A minibinder against a secreted Amycolatopsis protein

The target is a secreted protein or lipoprotein from Amycolatopsis, possibly a single domain of it.

Target sequence: MKSKFVIVLLFAATTAACSETGNTPSATPAALPASPTSSHVPTAEDVAKQKALEAYEGYWRVSTAAEKAPQSKDWRSALGEYLVDPELTRHLAEIQNLASVPSHMEGDYRRAPAVTAVSLDECDPRIKITDCLDRTGLHLISDKPGEQGRVLDNPDQPRRYEFRAEIVRYASLNDRWLVQVVDAALDKPC

Starting binder: SKEEELKELLKEFEKYVKKFKKSYKKEYKKKMEKYFLKIIKILNENPELQEDSIAEYLASNPSYLR

Folding the sequences together gives this model.
Amino acid sequence: MKSKFVIVLLFAATTAACSETGNTPSATPAALPASPTSSHVPTAEDVAKQKALEAYEGYWRVSTAAEKAPQSKDWRSALGEYLVDPELTRHLAEIQNLASVPSHMEGDYRRAPAVTAVSLDECDPRIKITDCLDRTGLHLISDKPGEQGRVLDNPDQPRRYEFRAEIVRYASLNDRWLVQVVDAALDKPC
Amino acid sequence: SKEEELKELLKEFEKYVKKFKKSYKKEYKKKMEKYFLKIIKILNENPELQEDSIAEYLASNPSYLR
């Protein structure tokens, strides 16, 4: 397990091109006016919002499929298309626990996502989404032999609340937008 | 022992579930998440420690994690 001869290639190609802070503004003349009036040309902000929303929707599509069938496959690769740590690890652990009962989710979430913050001037651009998550039609169902179909819902769980997500663009991953963190704001009904 | 560690982690998780339900403070939610992940890790590495009561308890509290 001696792999020292492989490392040389990686460090030469990936100089940290991200100039996070204190970058020299004199390297690029600031005389690049933007023409904002074209109705068919999306702004950088419009493109970022669209890509972040696409990642967020992909996350819900795959995470919902995983919750409905946690034992059907290893969900790491599919979730990794839309998630990054810490949320990727957290959600995988949740799916693993559903499978261990065993159990699955039935029903649908209802959602109303909106972009609520845009930060594109950082090394890793970030978009915040605020959603209204409605889970009144979603139920945790036992798959345990002799108890199939038993509802395992927590009766104390709020059923409609703000759900917040942060989606980050990763230059090192071909500028992909991935959901990095989420936050169920259970004290904020919607 | 791993069994004793699991019991302590379950106690800490429940402590912060109660604190979070009372106040909804983010720091309690982060503690809940931390202990949840440690519990799942121990159970993955020591599957003989898994019990139906543990799995159902953890599954029935998904609103505190998502």

The 66-residue binder meets the target with three helices. From the first, F20 rests against target L186 and K21 pairs with target D156. The second lays E33, F36 and I40 along the target helix bearing R90, A93 and N97, while the third runs past target V101, L152 and N154. The binder's terminal R66 sits among target Y59, W60, S63, E67, H91, Y161 and F163.

All structures and rankings here are computed, and none has been tested by experiment. Each mutant is built on and compared with the current lead, initially the starting design. Replacements always refer to the binder.

1. E33A leaves predicted affinity essentially unchanged. The glutamate in the second helix lies against target R90, and alanine gives up that contact. Although the charges are complementary, no salt bridge is modelled between them, which may explain why the loss matters so little. The starting design remains the lead.

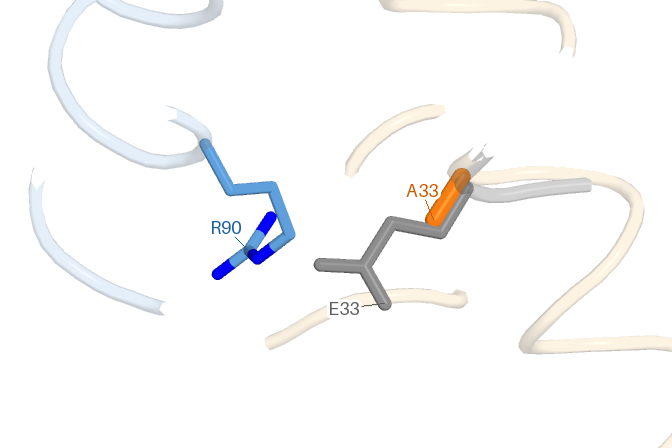
E33A beside target R90, with the old side chain gray, the new one orange and target residues blue. Dashes in these pictures mark polar contacts in a single prediction; the discussion ignores those that don't recur across predictions.

2. A55K+S60L+R66T ranks far worse and is dropped. Binder R66 forms hydrogen bonds to target Y59, S63, H91 and the Y161 backbone, a salt bridge to E67, and contacts with nearby aromatic rings. The short, neutral threonine retains only F163 and a hydrogen bond to E67. Binder K55 and L60 keep their backbone hydrogen bonds, but the D52 salt bridge to target K144 disappears. Losing arginine is the likeliest cause, though it is not isolated.

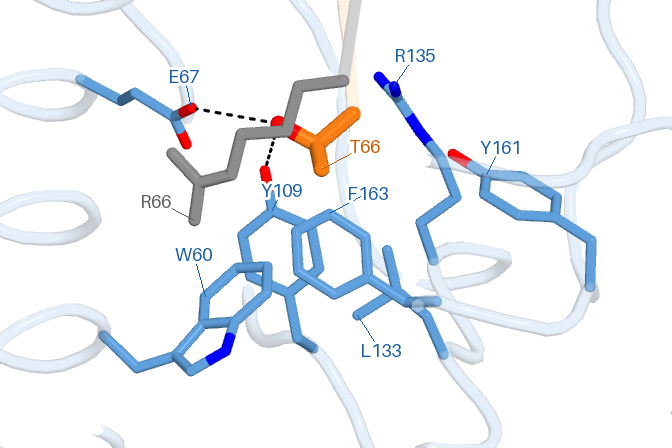
R66T with target W60, E67, Y161 and F163.

3. Y24H makes no appreciable difference to the ranking, so the lead stands. In the loop after the first helix, tyrosine touches target L186 and D187, whereas the smaller histidine reaches only D187. This residue's contact with L186 appears dispensable.

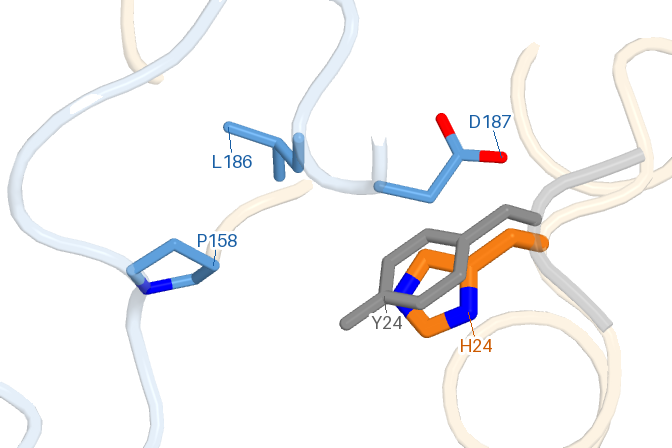
Y24H near target P158, L186 and D187.

4. F20N+D52G+L58R is predicted to weaken binding greatly and is discarded. Polar N20 abandons the hydrophobic contact with target L186, and G52 has no carboxylate to pair with target K144. R58 adds a hydrogen bond to target N97. Elsewhere, binder F36 loses contact with target A93 and E94, and binder K26 loses its salt bridge to D183. The damage cannot be assigned to one replacement.

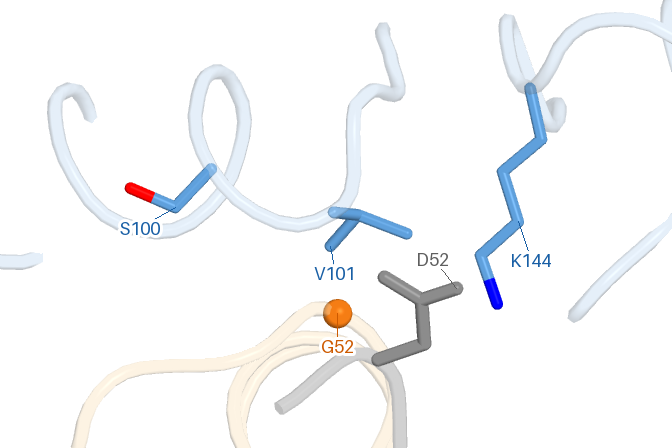
D52G facing target S100, V101 and K144.

5. E56A+N61S+S63Y is expected to reduce affinity, and the lead is kept. All three lie in the third helix. Alanine removes the salt bridge to target R150 and the contact with L152, along with an unfavorable approach to E147. S61 loses the hydrogen bond to target N154, and binder K26 again parts from D183. The new contact between Y63 and target L186 seems insufficient to offset these combined losses.

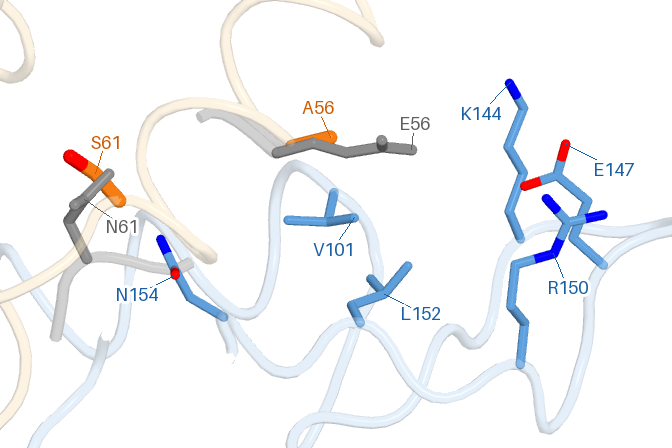
E56A and N61S with target E147, R150, L152 and N154.

6. Y24L+E33I+S60V ranks level with the current lead and is not adopted. L24 and I33 touch the same target residues as their predecessors. Binder V60 preserves the backbone hydrogen bond to target N154 and adds side-chain contact with N154 and L152. These positions accept aliphatic groups, with no evident net reward.

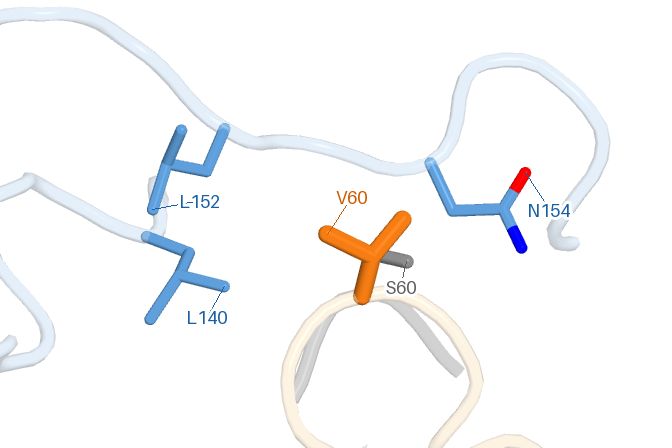
S60V near target L140, L152 and N154.

7. With K29I+E33W+R66S, predicted binding weakens sharply, and the mutant is set aside. Isoleucine cannot reproduce the lysine's salt bridge to target D183 or its hydrogen bond to the A184 backbone. W33 still leans on target R90, but S66 makes no lasting contact with the target. The loss of either positive side chain, or both, could account for the fall.

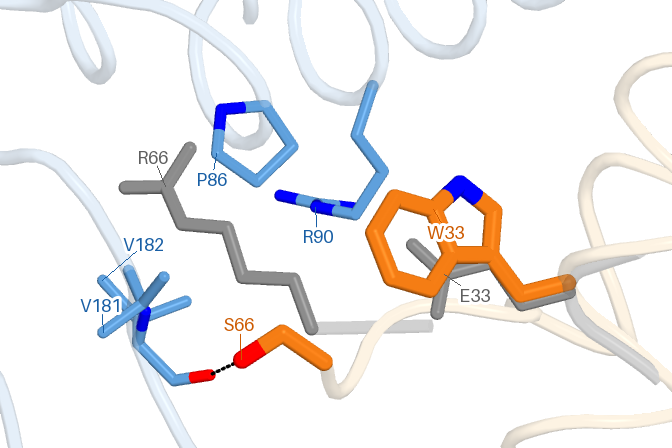
R66S and E33W with target P86, R90, V181 and V182, the old binder laid onto the new pose.

8. E33A+Q50L+S60I has little effect on expected affinity, leaving the lead in place. A33 again lets go of target R90, and L50, in the loop before the third helix, cannot hydrogen-bond to target S100 as glutamine does. Binder I60 settles against target L152 and N154. Either the lost contacts are minor or the added packing balances them.

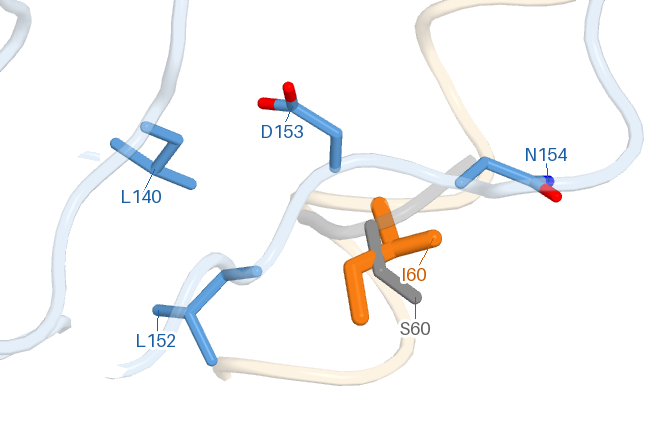
I60, from the S60I replacement, beside target L140, L152, D153 and N154.

9. Y24A+A55E+R66Y ranks much worse and goes no further. A24 keeps only target D187, much as the tolerated histidine does, and E55 gains a hydrogen bond to target S100. Y66 touches target H91 but makes none of arginine's polar interactions. An aromatic ring seems a poor substitute for the guanidinium group, although the accompanying replacements may contribute.

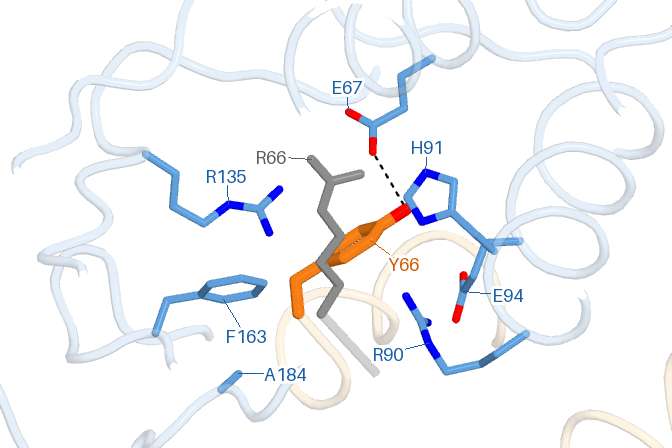
R66Y among target E67, R90, H91, E94 and F163.

10. L37V is expected to enhance affinity and becomes the current lead. In the second helix, leucine only grazes target T89, R90 and A93, while the shorter, beta-branched valine fits against T89 and R90. Binder K21 loses some contact with target D156. The gain belongs to this single replacement, plausibly because a compact side chain lets the two helices meet more snugly.

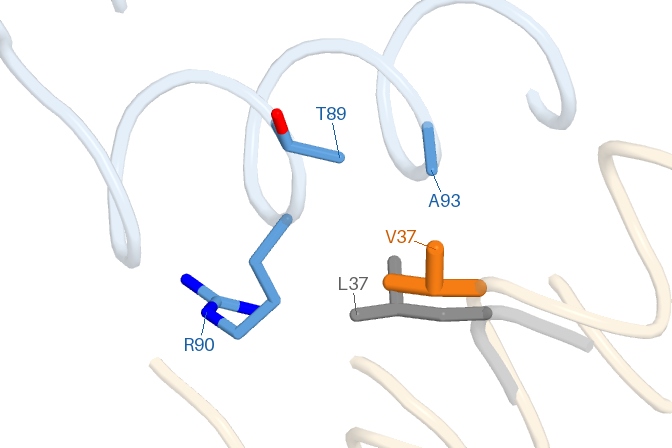
L37V opposite target T89, R90 and A93.

11. Y64F neither raises nor lowers the ranking appreciably, so tyrosine stays. In the current lead, this third-helix residue only brushes target Q157 and L186. Phenylalanine shows a backbone hydrogen bond to target R90, an interaction that needs no particular side chain. The hydroxyl seems to contribute little in this setting.

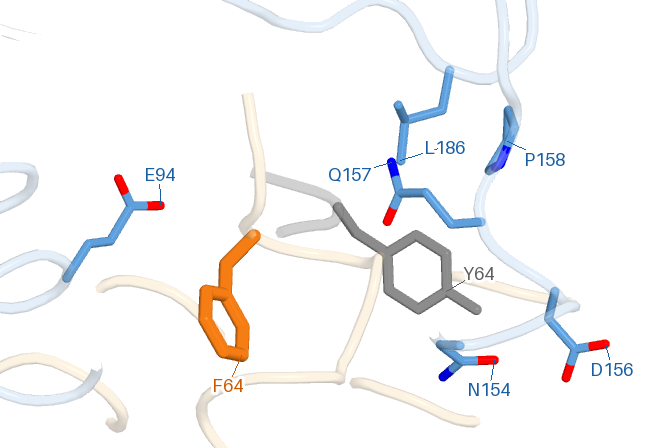
Y64F with target E94, N154, D156, Q157 and L186.

12. F36H+Q50L+S60I is predicted to weaken binding severely and is not retained. H36 still touches target A93 and E94, while L50 and I60 behave much as in mutant 8. The backbone hydrogen bond to target N97 shifts from binder A55 to L58. Because Q50L and S60I are tolerated in that earlier background, suspicion falls on F36H. The contacts alone do not explain the drop, but a smaller, more polar ring may cover this helix face less well.

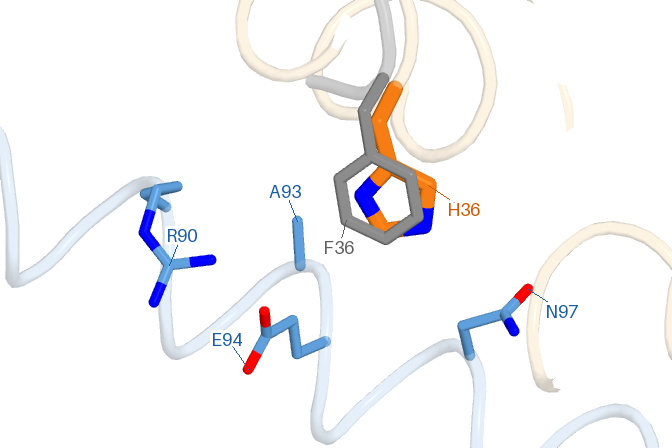
F36H against target R90, A93, E94 and N97.

13. N44T+S63I+R66D ranks worse, and the L37V design remains the lead. T44 loses the hydrogen bond to target Q96, and binder I63 scarcely reaches target L186. D66 reverses the charge at a site containing target E67 and forfeits the whole arginine network. Binder F20 and V37 also lose contact with target L186 and R90, respectively. Charge mismatch is a plausible contributor, though the decline is milder than in the other mutants lacking R66.

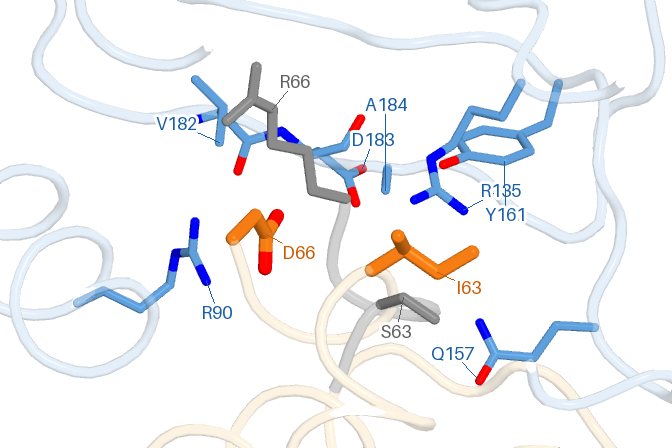
R66D and S63I with target R90, R135, Q157, Y161 and A184, the old binder laid onto the new pose.

14. Y24R+K31Q+P62A is predicted to strengthen binding, and all three replacements join V37 in the current lead. The direct contacts offer little explanation: R24 only skims target D156 and L186, position 31 stays clear of the target, and A62 hardly reaches target E94. Replacing proline may regularize the third helix, and arginine may suit the nearby acidic surface. Binder Q50 trades its hydrogen bond to target S100 for packing, while A55 gains contact with S100 and D52 with P102. No replacement can be credited alone.

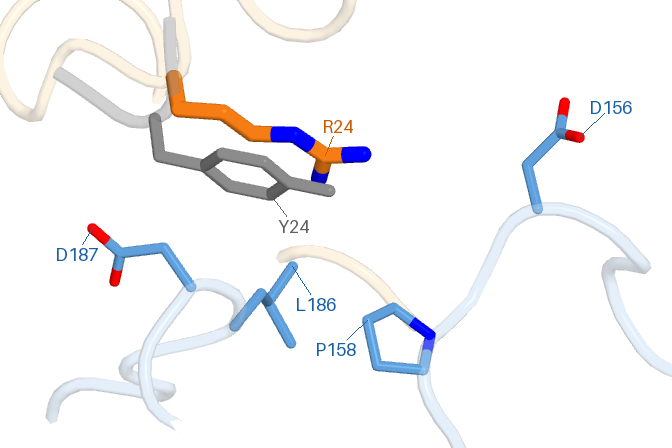
Y24R near target D156, P158, L186 and D187.

15. S60L ranks about the same and is not kept. Leucine maintains the backbone hydrogen bond to target N154 and adds side-chain contact there. Binder Q50 and S63 gain hydrogen bonds to target S100 and N154, while binder E56 loses its salt bridge to R150. As in the mutants with valine or isoleucine here, extra hydrophobic bulk brings no clear benefit.

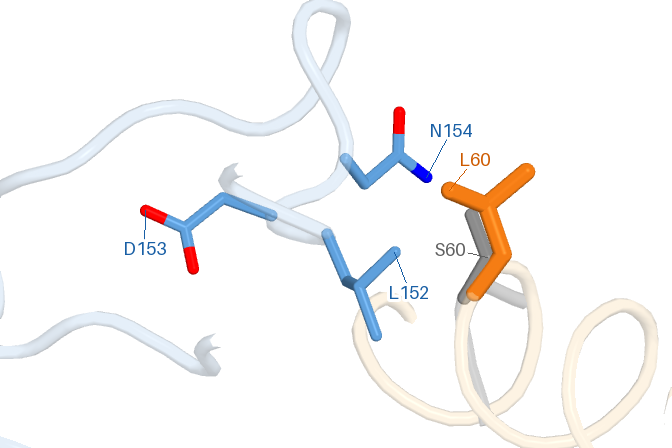
S60L alongside target L152, D153 and N154.

The best design overall is mutant 14, carrying Y24R+K31Q+L37V+P62A. It ranks far better than the start, and its interface is predicted with confidence.

Final binder: SKEEELKELLKEFEKYVKKFKKSRKKEYKKQMEKYFVKIIKILNENPELQEDSIAEYLASNASYLR

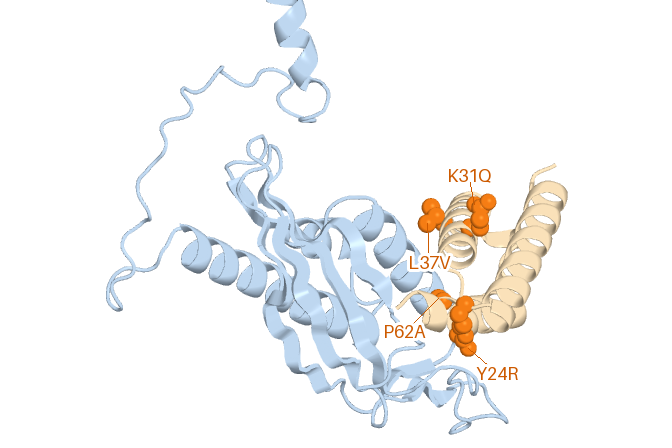
The final complex, with the target pale blue, the binder pale orange and side chains that differ from the start as orange spheres.

The predictions favor arginine at binder position 66, where it can pair with target E67 and hydrogen-bond within an aromatic site. Every mutant with threonine, serine, tyrosine or aspartate there ranks lower, though each carries other replacements. Against the target helix spanning T89 to N97, they favor phenylalanine over histidine at binder position 36 and compact valine over leucine at 37.

Evidence from combined replacements supports keeping hydrophobic F20 against target L186, positive K29 beside target D183, and acidic D52 and E56 near target K144 and R150. The binder's R24, Q31 and A62 are favored as a set. Binder positions 24, 33, 50 and 60 tolerate varied side chains, and 64 accepts either tyrosine or phenylalanine. The predictions argue against making the hydrophobic contacts at 20 and 36 polar, or giving up charged and hydrogen-bonding groups wholesale for extra packing elsewhere.